Client: How does a small protein grip exposed strands rich in threonine and serine, where water competes for every hydrogen bond? That is the problem posed by this lipocalin-like domain-containing protein from Polaribacter.

The target is: MKNYKFVLLLFLSTFLVSCGDDNNDTPLLLSNANLAGTYTIGNLTGEEKETATSSTGAVVDLATSTIEGDTFQVDLLINANGTYSISGLYREVKNTTPNGGSTTETTSILTTDTNGTYQLNGINNTITFTAINGDFLVDTYNVINFNNTIFSINQEDIETSGSNTITSSVTIDFVRD

The starting 66-residue minibinder is: KKRLKVKQEYEGNIYDVEFIRHDNAKTYRFKVTKGPGQGDLDIELALKVVDAVRKEYPDDVEKLFD

The two are predicted to dock like this:
Amino acid sequence: MKNYKFVLLLFLSTFLVSCGDDNNDTPLLLSNANLAGTYTIGNLTGEEKETATSSTGAVVDLATSTIEGDTFQVDLLINANGTYSISGLYREVKNTTPNGGSTTETTSILTTDTNGTYQLNGINNTITFTAINGDFLVDTYNVINFNNTIFSINQEDIETSGSNTITSSVTIDFVRD
Amino acid sequence: KKRLKVKQEYEGNIYDVEFIRHDNAKTYRFKVTKGPGQGDLDIELALKVVDAVRKEYPDDVEKLFD
Repeated sequence: MKNYKFVLLLFLSTFLVSCGDDNNDTPLLLSNANLAGTYTIGNLTGEEKETATSSTGAVVDLATSTIEGDTFQVDLLINANGTYSISGLYREVKNTTPNGGSTTETTSILTTDTNGTYQLNGINNTITFTAINGDFLVDTYNVINFNNTIFSINQEDIETSGSNTITSSVTIDFVRD
Repeated sequence: KKRLKVKQEYEGNIYDVEFIRHDNAKTYRFKVTKGPGQGDLDIELALKVVDAVRKEYPDDVEKLFD
């Protein structure tokens, strides 16, 4: 697999997966005024893939994980003036499968408490969060769905430490209050 | 930012507990993780584990606010 999981998810397929049956609202222009409001988290999913580069340069799969959130008690406030805050707690269920191994499940309860500023880019259809405090909901997300009810975003990331690389994605569906 | 990581026993199970306080924050955040095969974890149980850490490591928790 030549990195299709990492790169192709960002391209044109986002526009092709829009489905009116899942919500009845017409898409909105991505603007501060339209985005402003209060939201809860309706869904949070993610995946991680850990790889290593061998001494011969071959890429070896080490583990894959799925991440699913539930029991959300998280509130997002978006202000038209370009500020945001998100706080609360939720449950995370992570299922990790080492290459050649059995799947194990870990469960976490974690809090969020981030505030800062955001900047929209209507051309690239992105939102960039710059945290003053906190580390949840930070940096640039692709906007994959935005209407009067739903604000859905996705972030993909690649982190390398020595010969190990973690490629990850997270999708968060915010629901307007 | 200041961080405290501990392994906390509570009612026969071991939890990984992390506290984080960012420099500008008025409070701390936490993450409580229950290991594989140790049963379920809900918000009520996690809060009890957090309280147990605060009772077991009061000086370390206090240092988050230095």

Consultant: The binder pairs its third strand with a target strand, backbone to backbone, and rests its first helix alongside. All structures and effects of changes here are inferred by computation, not measured. Each variant is compared with the parent, the best design so far.

Client: The binder's loop residue His22 lies against target Gly134 and Asp135. What happens to predicted affinity with His22 to Tyr?

Consultant: It holds about steady. Tyrosine keeps both contacts and adds a hydrogen bond to Asp135, which may merely replace one to water. The parent stays.

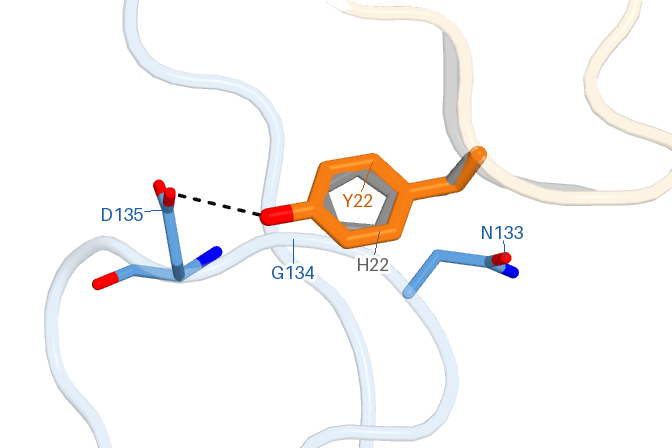
His22 to Tyr near target Asn133, Gly134 and Asp135, with the old side chain gray, the new one orange and target residues blue. Dashes in these pictures mark polar contacts in a single prediction; the text goes by what most predictions agree on, which may be fewer bonds.

Client: Binder Arg29, on the pairing strand, touches target Thr111, Thr112 and Asp113 and forms a salt bridge with Asp135. Loop residue Pro36 meets target Thr104 and Thr106. Is Arg29 to Trp with Pro36 to Gln tighter or looser?

Consultant: Neither; predicted affinity roughly matches the parent's, so neither change is kept. Tryptophan retains its hydrogen bond to the Thr111 backbone, while glutamine only grazes the target. The salt bridges to target Asp135 and, from binder Asp40, to Arg91 both vanish, suggesting that they are dispensable.

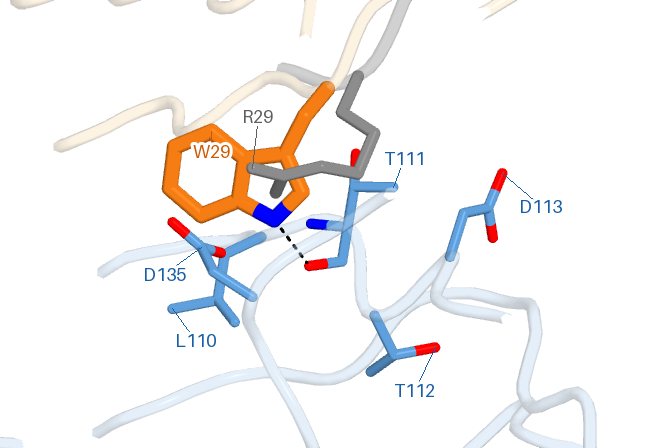
Arg29 to Trp beside target Thr111, Asp113 and Asp135.

Client: Binder Ile20, on the second strand, has no lasting target contact, while Val32 pairs with the backbone of target Ile109. Would Ile20 to Lys with Val32 to Tyr be a step backward?

Consultant: Yes, predicted binding worsens greatly, and no reliable complex emerges. Tyrosine might crowd the strand pairing, or lysine might disturb the fold.

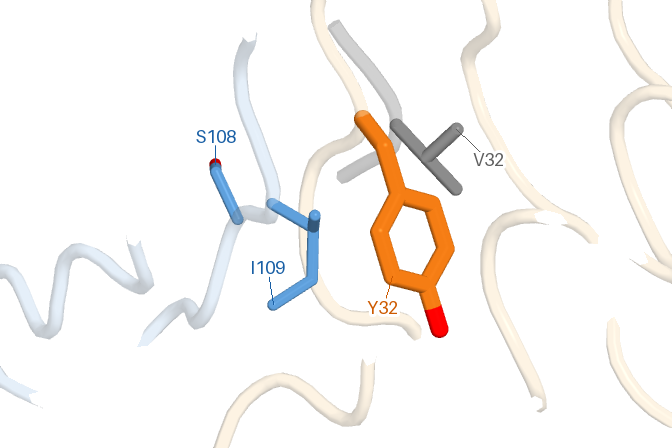
Val32 to Tyr, overlaid on the parent's pose, near target Ser108 and Ile109.

Client: On the binder's pairing strand, Lys31 contacts target Ser108 and Leu110; its loop residue Asp40 bridges to Arg91. Verdict on Lys31 to Phe with Asp40 to Asn?

Consultant: Strongly detrimental, as predicted. Phenylalanine touches only Leu110, and asparagine trades the salt bridge for a hydrogen bond. A rigid ring may suit this partly polar surface poorly, but either change could be responsible.

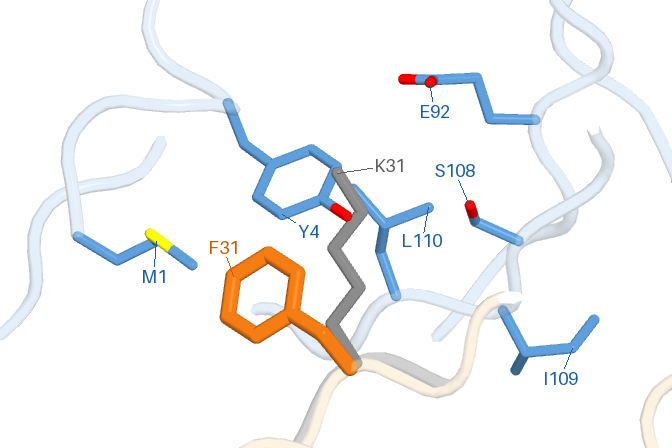
Lys31 to Phe near target Glu92, Ser108 and Leu110.

Client: Further along that strand, binder Thr33 hydrogen-bonds to target Ser108. Is Thr33 to Tyr a gain-of-affinity change?

Consultant: No, it sharply reduces predicted affinity. The ring leans on Ser108 without that bond, and binder Pro36 and Asp40 lose hold of target Thr106 and Arg91, though binder Ala25 settles against Asn133. Threonine's short reach probably lets the strands lie close together.

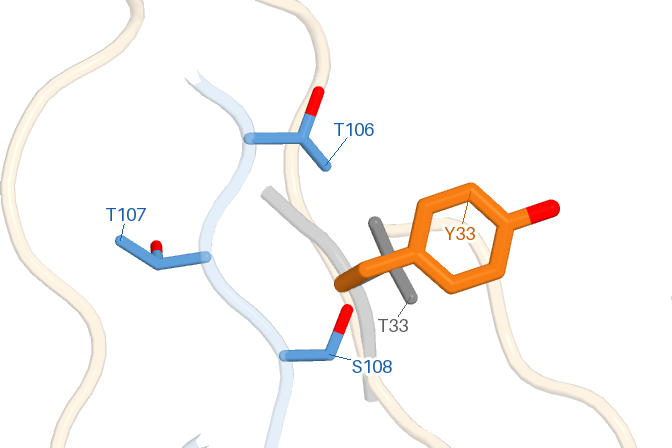
Thr33 to Tyr beside target Thr106, Thr107 and Ser108.

Client: Ala46, in the binder's helix, rests on target Ile109. What does Ala46 to Lys do to affinity?

Consultant: Predicted affinity falls steeply, with no dependable docking. A long, charged side chain probably cannot fit where a methyl group met a hydrophobic surface.

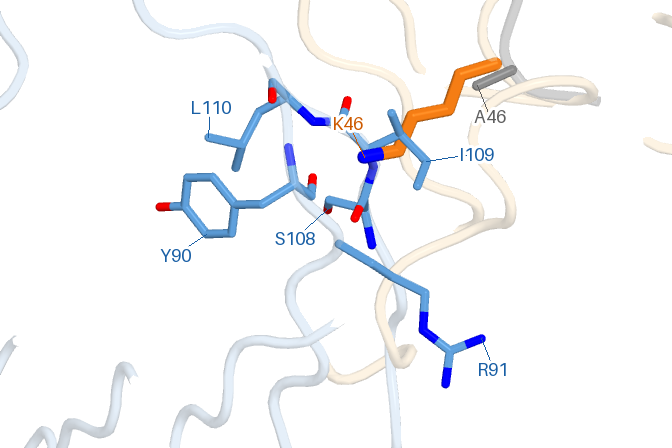
Ala46 to Lys, overlaid on the parent's pose, near target Arg91 and Ile109.

Client: Take binder Arg29, which bridges to target Asp135, and Ala46, against Ile109. Is Arg29 to Glu with Ala46 to Leu tighter or looser?

Consultant: Much looser, by prediction. Glutamate hydrogen-bonds to target Thr112 and the Asp113 backbone but brings negative charge close to Asp135. Leucine still touches Ile109, while binder Pro36 leaves Thr106. Repulsion, crowding or both could explain the loss.

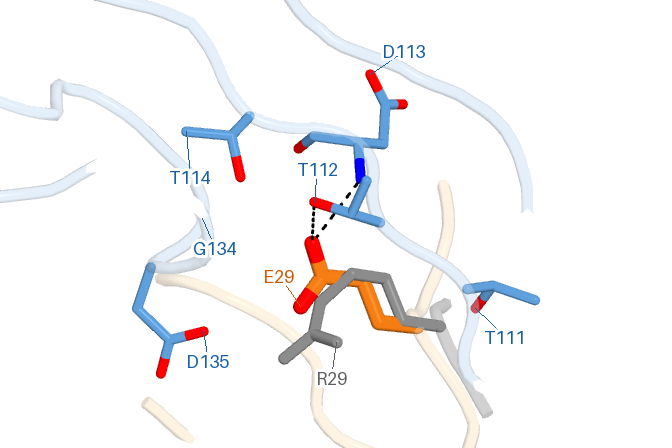
Arg29 to Glu near target Thr112, Asp113 and Asp135.

Client: The binder's loop residue Ala25 just brushes target Asn133. Would Ala25 to Ile be a step backward?

Consultant: Yes, modelled binding worsens, though less drastically. Isoleucine makes fuller contact with Asn133, but covering a polar amide with hydrocarbon may cost more than it returns.

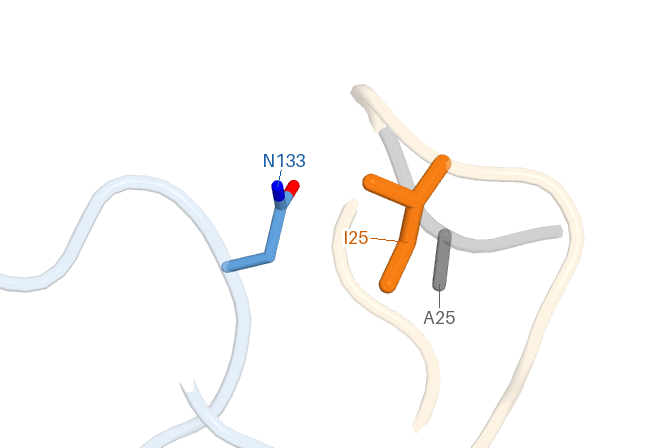
Ala25 to Ile beside target Asn133.

Client: Binder Phe30 covers target Leu89 and Thr111 and pairs with the latter's backbone. Ile43, in the helix, contacts target Thr71, Gln73, Leu89 and Ile109. Verdict on Phe30 to Ser with Ile43 to Lys?

Consultant: Severely detrimental in the prediction, which finds no convincing bound arrangement. Together the changes probably dismantle the hydrophobic cover over Leu89, though their shares cannot be separated.

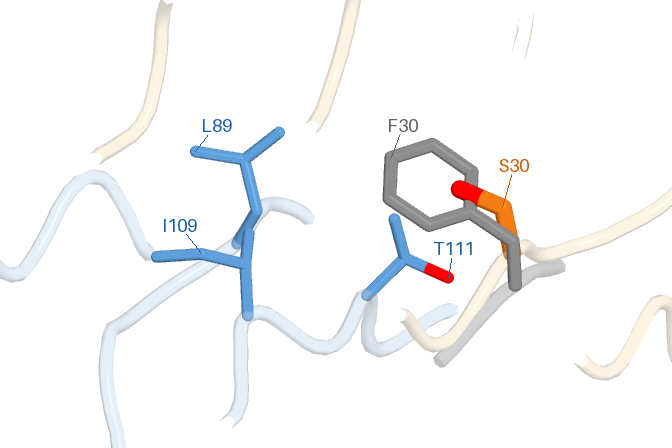
Phe30 to Ser, overlaid on the parent's pose, near target Leu89, Ile109 and Thr111.

Client: Is Ile43 to Phe alone, at that same spot over target Leu89 and Ile109, a gain-of-affinity change?

Consultant: No, predicted affinity drops markedly. The ring keeps isoleucine's partners and also reaches target Tyr90. Shape apparently matters here as well as hydrophobicity, and extra contact need not mean a better fit.

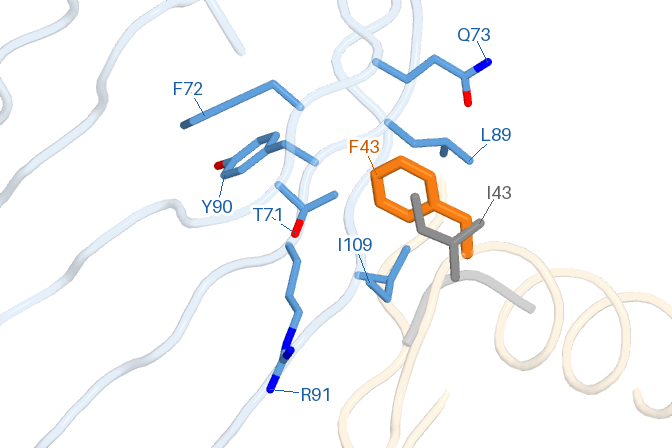
Ile43 to Phe among target Thr71, Gln73, Leu89, Tyr90 and Ile109.

Client: Binder Val32 pairs with target Ile109 through its backbone. What happens with Val32 to Met?

Consultant: Predicted affinity falls a long way. The pairing survives and binder Phe30 now touches Ile109, but Lys31 and Pro36 lose target Ser108 and Thr106. Compact, branched valine favors strands and may hold this one in better shape.

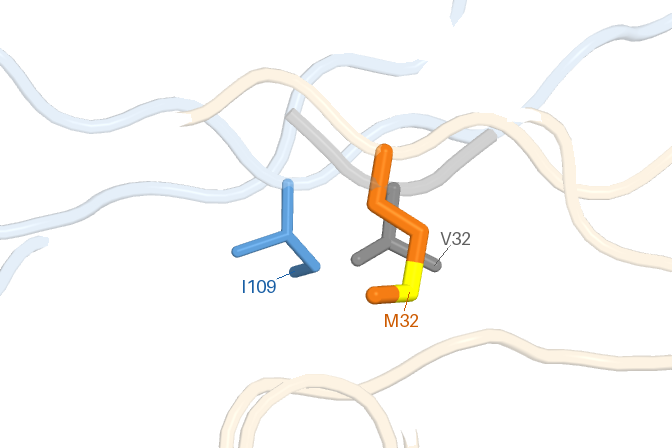
Val32 to Met beside target Ile109.

Client: Lys34, at the end of the binder's pairing strand, bonds backbone to backbone with target Thr107. Is Lys34 to Ala tighter or looser?

Consultant: Tighter, by prediction, and this variant becomes the parent. Alanine keeps the backbone bond, while the bridge from binder Asp40 to target Arg91 disappears. The contacts do not explain the gain, but lysine's side chain seems unnecessary.

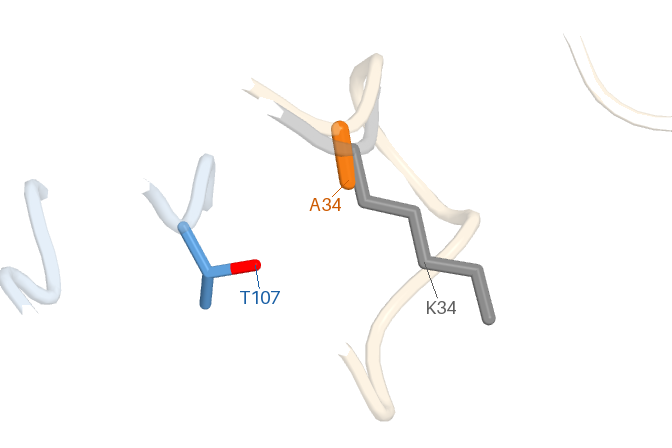
Lys34 to Ala beside target Thr107.

Client: In this new parent, helix residues Ile43 and Ala46 both meet target Ile109. Would Ile43 to Leu with Ala46 to Lys be a step backward?

Consultant: Yes, predicted binding is far worse, with no trustworthy placement on the target. Lysine at 46 is already damaging alone, so this says little about leucine.

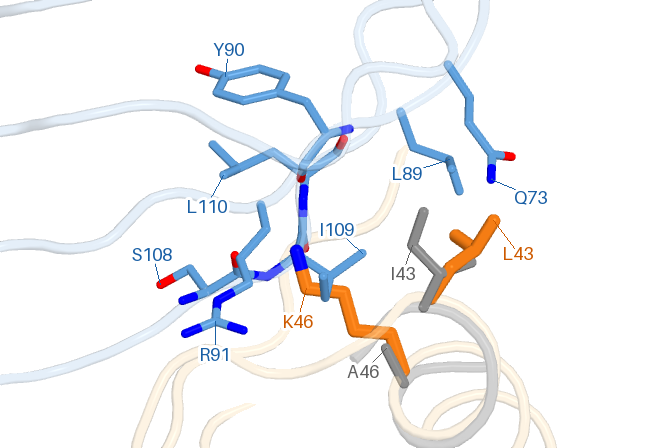
Ile43 to Leu and Ala46 to Lys, overlaid on the parent's pose, near target Leu89, Arg91 and Ile109.

Client: Binder Phe30 and Val32 pair with target Thr111 and Ile109, and Phe30 also covers Leu89. Verdict on Phe30 to His with Val32 to Met?

Consultant: Heavily detrimental, as modelled, and the binding position is uncertain. Histidine is a more polar neighbor for Leu89, but methionine's earlier penalty could account for the result.

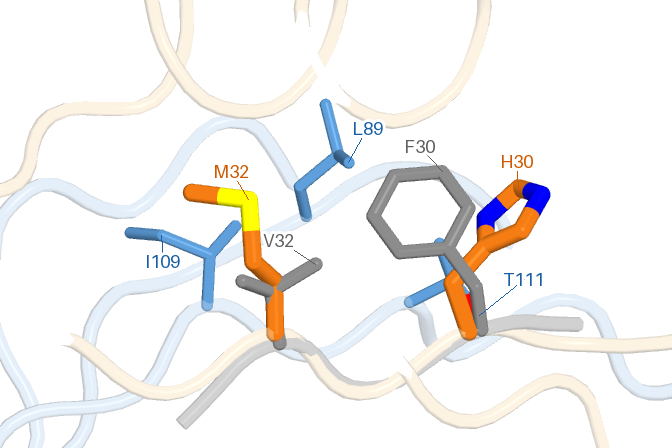
Phe30 to His and Val32 to Met with target Leu89, Ile109 and Thr111.

Client: Binder Arg29 bonds to the target's Thr111 backbone, touches Asp113 and bridges to Asp135. Loop residue Asp42 only skims target Ile109. Is Arg29 to Asn with Asp42 to Thr a gain-of-affinity pair?

Consultant: Yes, predicted affinity improves, and both changes are kept. Asparagine gives up the salt bridge but hydrogen-bonds to Thr111 and the Asp113 backbone, lying against both. Threonine still only skims Ile109. A short, neutral amide may suit this polar edge, or removing the charge at 42 may help; neither is isolated.

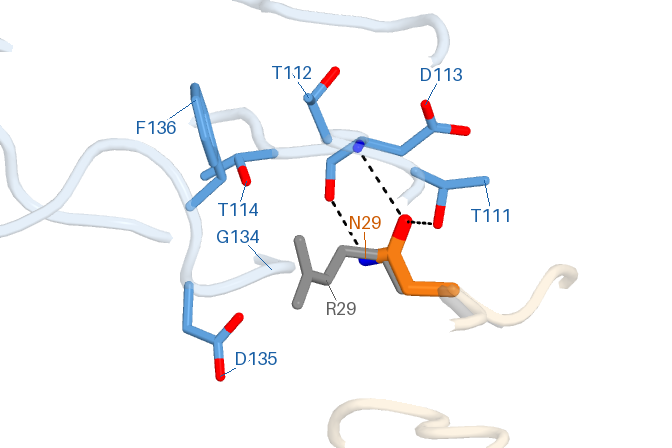
Arg29 to Asn near target Thr111, Asp113 and Asp135.

Client: Which design is best overall?

Consultant: The one carrying Lys34 to Ala, Arg29 to Asn and Asp42 to Thr. It is predicted to bind far better than the start, with a confidently modelled interface that includes salt bridges from binder Lys1 to target Asp135 and from Lys31 to Glu92.

Its sequence is: KKRLKVKQEYEGNIYDVEFIRHDNAKTYNFKVTAGPGQGDLTIELALKVVDAVRKEYPDDVEKLFD

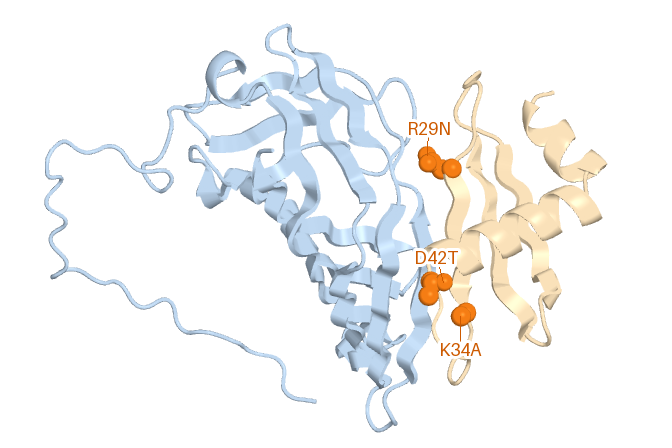
The final complex, with the target pale blue, the binder pale orange and side chains that differ from the start as orange spheres.

Client: So what does this target want from a binder?

Consultant: The predictions favor a strand whose backbone pairs with target Thr107, Ile109 and Thr111 through binder positions 34, 32 and 30. They favor alanine at 34, valine at 32 and a threonine at 33 that bonds to Ser108. Over target Leu89 and Ile109, they favor a snug hydrophobic patch of binder Phe30, Leu41, Ile43 and Ala46, although Leu41 is untested and Phe30 is never changed alone. Neutral Asn29 with Thr42 does well, and Lys31 is worth retaining.

They argue against more bulk at binder positions 25, 32, 33 and 43, lysine at 46 and, less certainly, negative charge near target Asp135. Here, close fit appears to count for more than added contacts or any single salt bridge.